# Mutating a nanobody against an IraD/Gp25-like domain-containing protein

The target, an IraD/Gp25-like domain-containing protein: MVTDANKETLGTGWSFPLRIDGRGGISTSRYDADIQESIRIILGTAKGERRMRPHFGCDIHTLIFAPNNATTWGLAAHYVEEALGWWEPRINVTEIDPQPDPEDASRLLINIKYVIKATNDARNLVYPFYLLPGRA

The starting nanobody: QVQLVESGGGLVQAGGSLRLSCAASGFTVSSNQFGWYRQAPGKQRELVAAILVNDRLKYADFVEGRFTISRGNAKNTVYLQMNSLSVEDTAVYYCATLLRLGDFLYLAYWGQGTQVTVSS

Co-folded model of the target and the binder:
Amino acid sequence: MVTDANKETLGTGWSFPLRIDGRGGISTSRYDADIQESIRIILGTAKGERRMRPHFGCDIHTLIFAPNNATTWGLAAHYVEEALGWWEPRINVTEIDPQPDPEDASRLLINIKYVIKATNDARNLVYPFYLLPGRA
Amino acid sequence: QVQLVESGGGLVQAGGSLRLSCAASGFTVSSNQFGWYRQAPGKQRELVAAILVNDRLKYADFVEGRFTISRGNAKNTVYLQMNSLSVEDTAVYYCATLLRLGDFLYLAYWGQGTQVTVSS
Repeated sequence: MVTDANKETLGTGWSFPLRIDGRGGISTSRYDADIQESIRIILGTAKGERRMRPHFGCDIHTLIFAPNNATTWGLAAHYVEEALGWWEPRINVTEIDPQPDPEDASRLLINIKYVIKATNDARNLVYPFYLLPGRA
Repeated sequence: QVQLVESGGGLVQAGGSLRLSCAASGFTVSSNQFGWYRQAPGKQRELVAAILVNDRLKYADFVEGRFTISRGNAKNTVYLQMNSLSVEDTAVYYCATLLRLGDFLYLAYWGQGTQVTVSS
């Protein structure tokens, strides 16, 4: 008995982060791409998920059952900043701005601004985070 | 196919206990995160308890130590032990999970719900 419940899709597909910097460009460098992939891996990994590195990852995943409100947004920003500070040393994070997706109540769009230390290049990306919605 | 089926609800007198079960099929409970929610008539659905990765636990404030969430990996089932029940606990109880199918692809699965009625 899984048919109708399984058709209810929260956060369909995946989205590539868009980088918007002070130059208005999209970076294609391999170094930039490696950093973006590292950010995605760090934020997509729950602490304890990797047996060999139990502290690796991000506590944002403790929020998947939480309501999509300002308290949750603040915690999400904190957890993202903490995780990137610990696990991505090639960047300085300058801003974490979680915003509810106006088109999808189950989705939190986390805008991340950072500077690449080696090049002093400013970058940003949007990380979508999905919350299990409460159903009436 | 992926399915969650709740059971164990029923009528119980205040002060009593119930154990709810959420049997999972199509995936394993040991590597996934689960939440128990409840919805009373005229109210919004609210989180009761969650079991996260590495068996980290979260409980709503109103639980006040009365409920315990756990995994039964041998039976591929998640449990909610509910003690010291009061009339305010009367609701339909649902288990739910958010299964990760890819880096950015998640699907929500909900059970059908099991009614808990606490009489005084």

The site comprises helical residues such as target Arg40, Thr62 and Ile64, strand residues Tyr127, Pro128 and Tyr130, and loop residues including Phe65 and Leu132. Numbering runs sequentially along each chain, without an antibody scheme. All structures and binding effects here are computed, not measured. Each candidate is made from, and compared with, the best design so far, called the reference.

## L52V

Binder Leu52, in CDR2, rests against target Thr62 and Phe65. The L52V form is predicted to perform worse than the reference and is dropped. Valine touches the same pair, but binder Ala96 loses target Leu132. The shorter side chain probably fills this space less well.

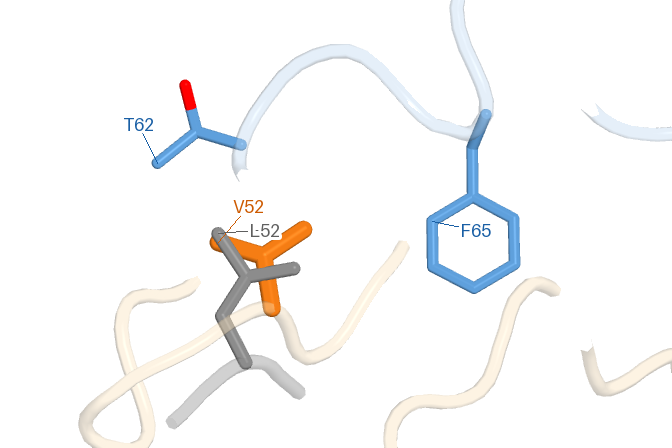
L52V beside target Thr62 and Phe65, with the old side chain gray, the new one orange and target residues blue. The close-ups each come from a single predicted structure, whose polar contacts are dashed; the text goes by what most predictions agree on, which may be fewer bonds.

## F34K/R56D/D103M

Binder Phe34 (CDR1) grazes target Phe65, Arg56 (CDR2) forms a salt bridge with target Asp59, and Asp103 (CDR3) has no stable partner. This variant is predicted to bind far less tightly than the reference and is discarded. No reliable pose emerges. Repulsion from Asp59 or a lysine disturbing the nanobody's core could be responsible.

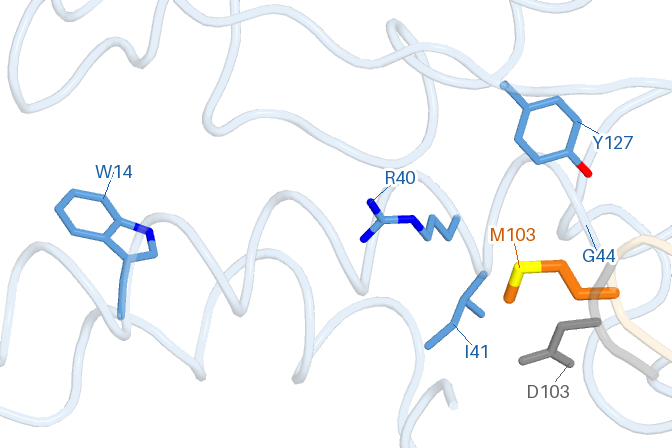
D103M with target Trp14, Arg40, Ile41, Gly44 and Tyr127.

## L52Y

Binder Leu52, lying on target Thr62 and Phe65, now becomes tyrosine. The result is a tighter predicted binder and becomes the reference. Tyr52 keeps both contacts and hydrogen-bonds to the Thr62 backbone, while binder Lys58 gives up its own bond there. A ring with a hydroxyl seems to suit a spot offering both aromatic surface and exposed backbone.

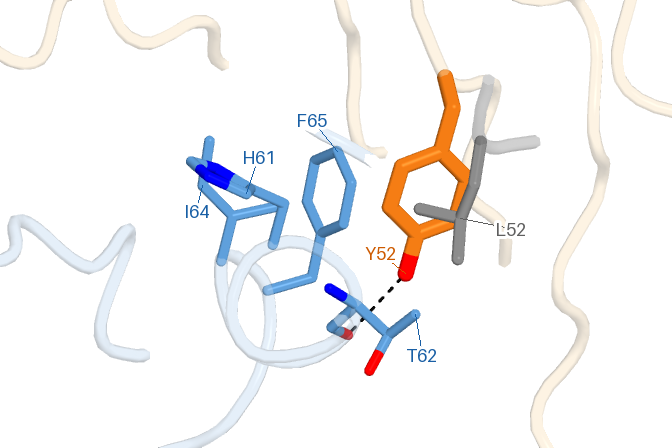
L52Y with target His61, Thr62, Ile64 and Phe65.

## Y52M

Methionine replaces binder Tyr52, which contacts target Thr62 and Phe65. The prediction flags a possible affinity loss, so tyrosine stays. Met52 touches both residues but lacks the hydrogen bond, and new contacts elsewhere, with target Gly48 and Pro133, do not compensate. Leucine, valine and methionine all trail tyrosine, suggesting that its ring, its hydroxyl or both matter.

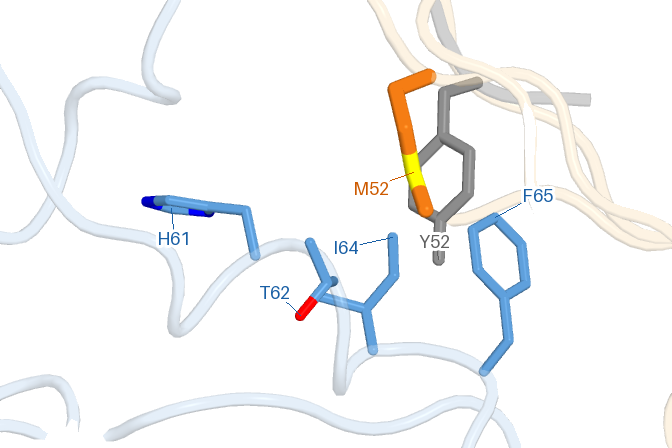
Y52M with target His61, Thr62, Ile64 and Phe65.

## A50I/T97W/L98F

Binder Ala50 (CDR2) sits against target Phe65. In CDR3, Thr97 skims target Leu132, and Leu98 nestles among target Ile64, Tyr130 and Leu132. With these mutations, the nanobody is expected to bind far less strongly, and the reference stands. The complex cannot be modelled with confidence. All three side chains grow, so crowding is plausible.

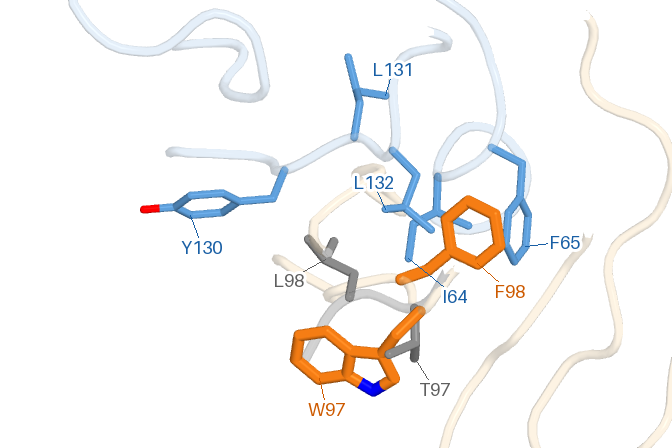
L98F and T97W, laid onto the earlier pose, with target Ile64, Phe65, Tyr130 and Leu132.

## Q33F/I51F/T97W

Binder Gln33 (CDR1) contacts target Ile64 and Phe65, while Ile51 (CDR2) and Thr97 only brush target Phe65 and Leu132, respectively. This form is predicted to perform far worse than the reference and is rejected. It yields no dependable pose. Three added aromatic rings may overfill the interface or strain the fold.

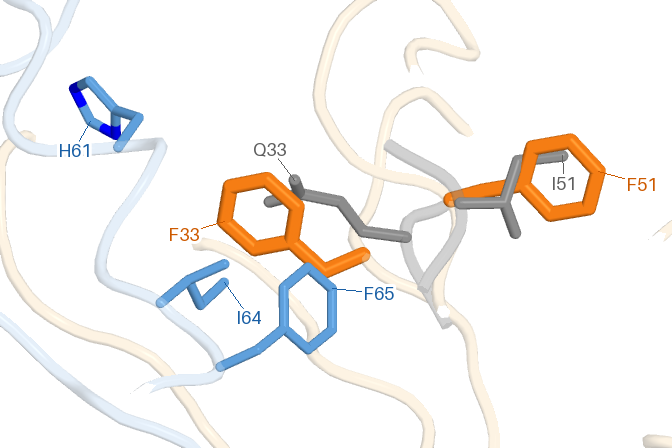
Q33F and I51F, laid onto the earlier pose, with target His61, Ile64 and Phe65.

## A50S/K58H/F104L

Binder Ala50 meets target Phe65, and Lys58 (CDR2) lightly touches target Thr62. Phe104 (CDR3) leans on target Arg40 and makes a backbone hydrogen bond to target Tyr130. The variant is computed to bind less tightly than the reference and is not kept.

Ser50 still meets Phe65, His58 has no steady contact, and Leu104 keeps the backbone bond but trades Arg40 for target Pro128. Added polarity beside Phe65 or the missing ring beside Arg40 could explain the loss.

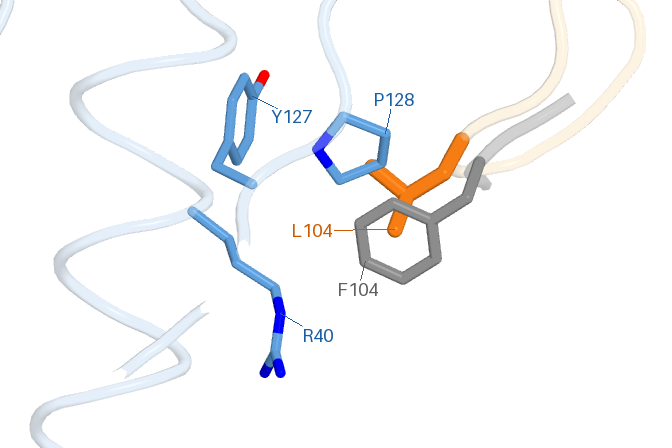
F104L with target Arg40, Tyr127 and Pro128.

## L98I

Binder Leu98, among target Ile64, Tyr130 and Leu132, changes to its isomer. The result is a looser predicted binder than the reference, so leucine remains. Ile98 keeps those neighbors and adds target Leu131, so the contacts do not explain the loss. Branching nearer the backbone may fit less comfortably.

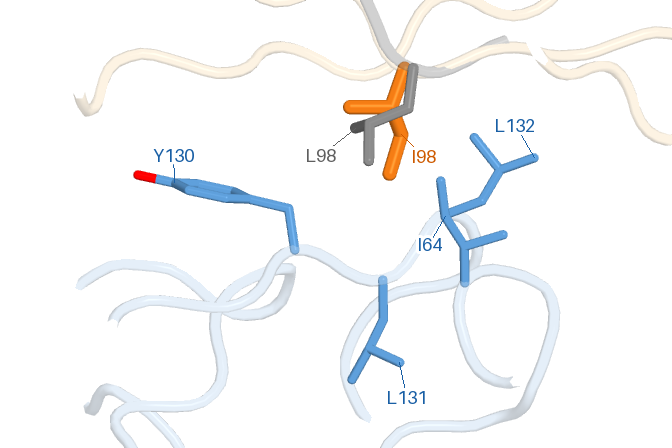
L98I with target Ile64, Tyr130, Leu131 and Leu132.

## V53R/Y106H/A108P

Binder Val53 (CDR2) has no consistent contact in the reference. In CDR3, Tyr106 lies on target Tyr130, and Ala108 grazes target Leu132. The prediction flags a possible affinity gain, and all three mutations carry forward.

The pose shifts. Arg53 reaches target Ala46, Pro108 covers Tyr130, and His106 settles against target Gly44 and His61, hydrogen-bonding to the Gly44 backbone. Elsewhere, binder Arg100 gains a salt bridge to target Glu49, Gln33 bonds to the His61 backbone, and Phe104 meets target Ile41. Binder Tyr37 and Tyr52 lose their bonds to the target backbone. The benefit probably reflects the whole rearrangement and cannot be assigned to one mutation.

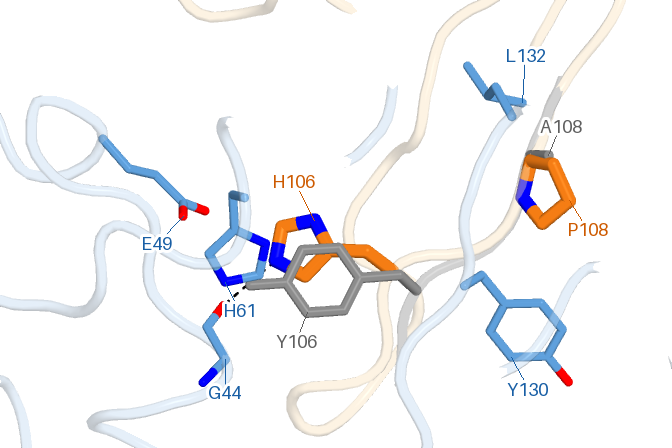
Y106H and A108P, with the old binder laid onto the new pose, near target Gly44, Glu49, His61, Tyr130 and Leu132.

## G35L

Binder Gly35 (CDR1) makes only glancing contact with target Phe65. Given leucine here, the nanobody is expected to bind far less strongly, so glycine is retained. No trustworthy pose is found. This position probably lacks room for a bulky side chain: a residue with little contact is not necessarily free to change.

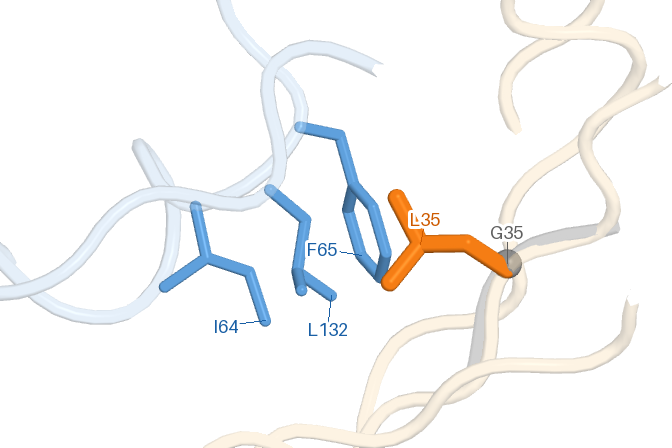
G35L, laid onto the earlier pose, with target Ile64, Phe65 and Leu132.

## F104Y

Binder Phe104 now lies across target Arg40, Ile41 and Gly44, its backbone bonded to target Tyr127. The F104Y form is predicted to perform on a par with the reference, which stays. Tyr104 keeps all but the Gly44 contact, and its hydroxyl apparently adds little.

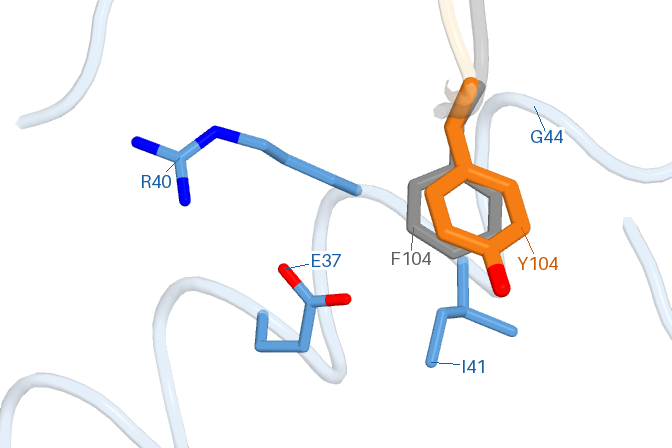
F104Y with target Glu37, Arg40, Ile41 and Gly44.

## F104Y/L105V

The same mutation is paired with one at binder Leu105, which contacts target Pro128 and Tyr130. This variant is predicted to bind more tightly and becomes the reference.

Tyr104 holds all of phenylalanine's contacts, including target Gly44, and Val105 keeps leucine's. Because F104Y alone is neutral, the gain points to L105V, by itself or in concert with tyrosine. The unchanged contacts do not reveal why.

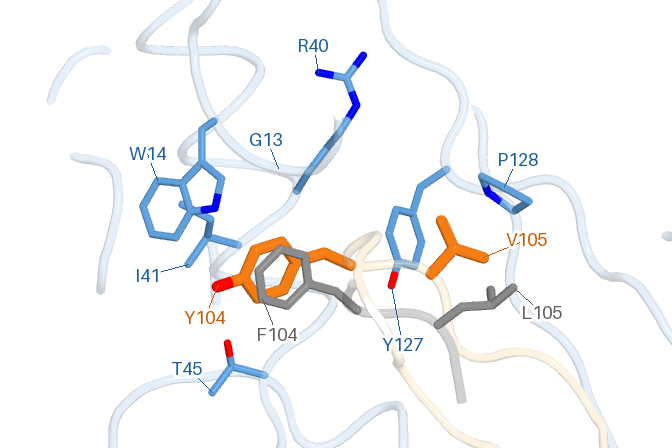
F104Y and L105V with target Trp14, Arg40, Ile41, Tyr127 and Pro128.

## Q33S/K58I/L101G

Binder Gln33 bonds to the backbone of target His61 and touches target Ile64 and Phe65. Binder Lys58 brushes Phe65, and Leu101 (CDR3) has no steady partner. The resulting nanobody is a tighter predicted binder and takes over as the reference.

Ser33 retains only Phe65, Ile58 packs against that ring, and Gly101 remains unengaged. Binder Tyr52 regains its bond to target Thr62, while Arg53 loses target Ala46 and Trp110 loses target Pro133. A snugger enclosure of Phe65 may outweigh the losses, though no mutation is tested separately.

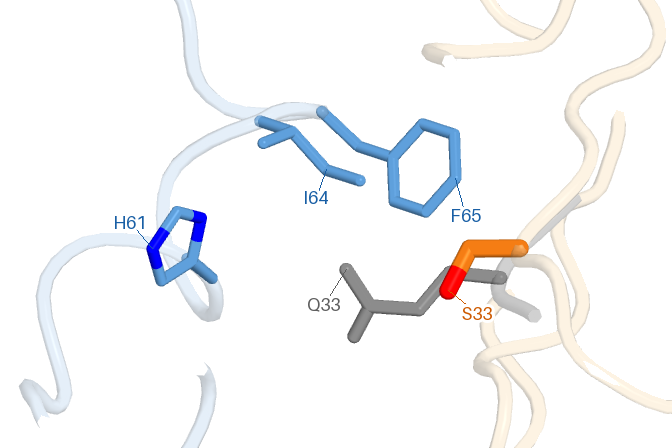
Q33S with target His61, Ile64 and Phe65.

## I51L/R53I/R100H

Binder Ile51 skims target Phe65, and Arg53 rests on target Glu49. Arg100 (CDR3) forms a salt bridge with Glu49 and bonds to the backbone of target Gly44. The prediction flags a possible affinity loss, and the reference is unchanged.

Leu51 stays marginal, while Ile53 and His100 scarcely reach the arginines' partners. Binder Tyr104 gains a hydrogen bond to target Glu37 but leaves Gly44. Removing positive charge around the acidic Glu49 is the likeliest cost.

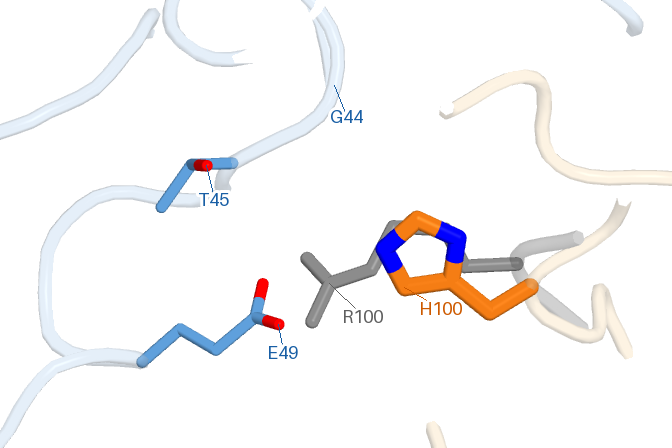
R100H with target Gly44, Thr45 and Glu49.

## T97W/R100N

Binder Thr97 just reaches target Leu132, while Arg100 engages target Gly44 and Glu49. With both mutated, binding is expected to be far weaker, and neither change is kept. The pose is too uncertain to interpret. Asparagine cannot form the salt bridge, and every candidate containing T97W fares very poorly, which casts suspicion on tryptophan without isolating it.

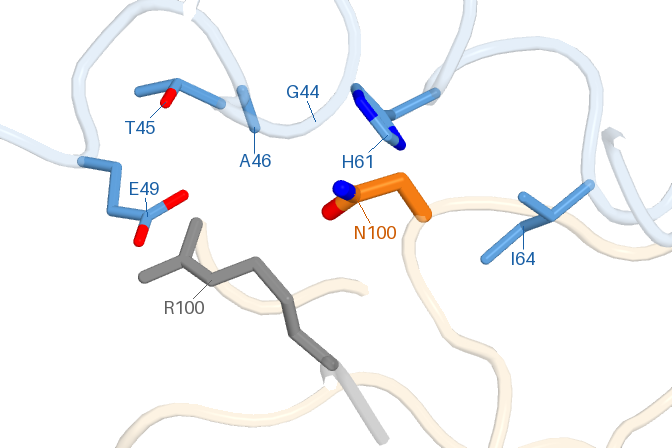
R100N, laid onto the earlier pose, with target Gly44, Thr45, Ala46, Glu49 and His61.

## S33W/P108L

Binder Ser33 touches target Phe65, and Pro108 sits on target Tyr130. This form is predicted to perform far worse than the reference and is set aside. No convincing pose results. As with the candidate containing Q33F, an aromatic at position 33 may crowd Phe65, although losing proline could also loosen CDR3.

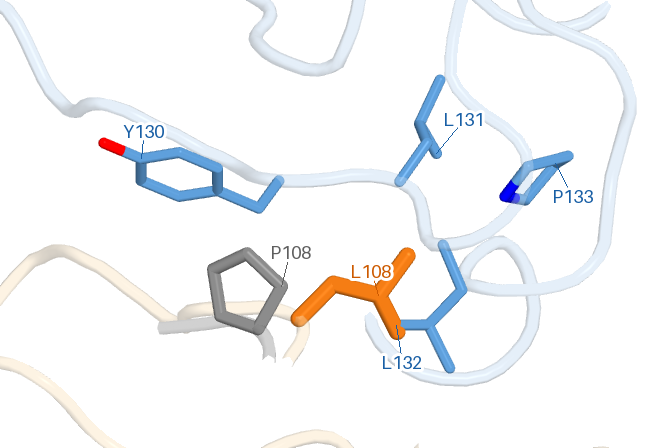
P108L, laid onto the earlier pose, with target Tyr130, Leu131, Leu132 and Pro133.

## The final design and what the target favors

The best design carries Q33S/L52Y/V53R/K58I/L101G/F104Y/L105V/Y106H/A108P. It is predicted to bind far better than the starting nanobody, with a confidently modelled interface.

Its sequence: QVQLVESGGGLVQAGGSLRLSCAASGFTVSSNSFGWYRQAPGKQRELVAAIYRNDRLIYADFVEGRFTISRGNAKNTVYLQMNSLSVEDTAVYYCATLLRGGDYVHLPYWGQGTQVTVSS

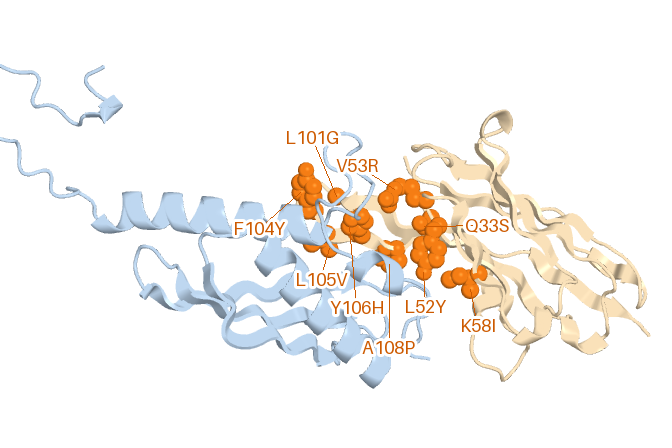
The whole final complex, with the target pale blue, the binder pale orange and side chains that differ from the start as orange spheres.

The predictions favor a largely nonpolar pocket around target Phe65, built from binder Leu47, Tyr52 and Ile58 and the small Ser33 and Ala50. Tyrosine, which also bonds to the backbone of target Thr62, is the best residue tried at position 52. Around target Tyr130 and Leu132, they favor hydrophobic packing by binder Leu98, Val105 and Pro108, supported by Ala96, Leu107 and framework Tyr37 and Trp110.

Along the target's stretch from Arg40 to Glu49, the favored binder offers an aromatic ring at 104, a hydrogen-bonding histidine at 106, and arginines at 53 and 100 beside Glu49.

The predictions argue against leucine at binder position 35 and isoleucine at 98. Less directly, since these changes come only in combinations, they discourage bulky residues at 33, 50, 51 and 97, a charge at 34, an acid at 56, and removal of Arg100.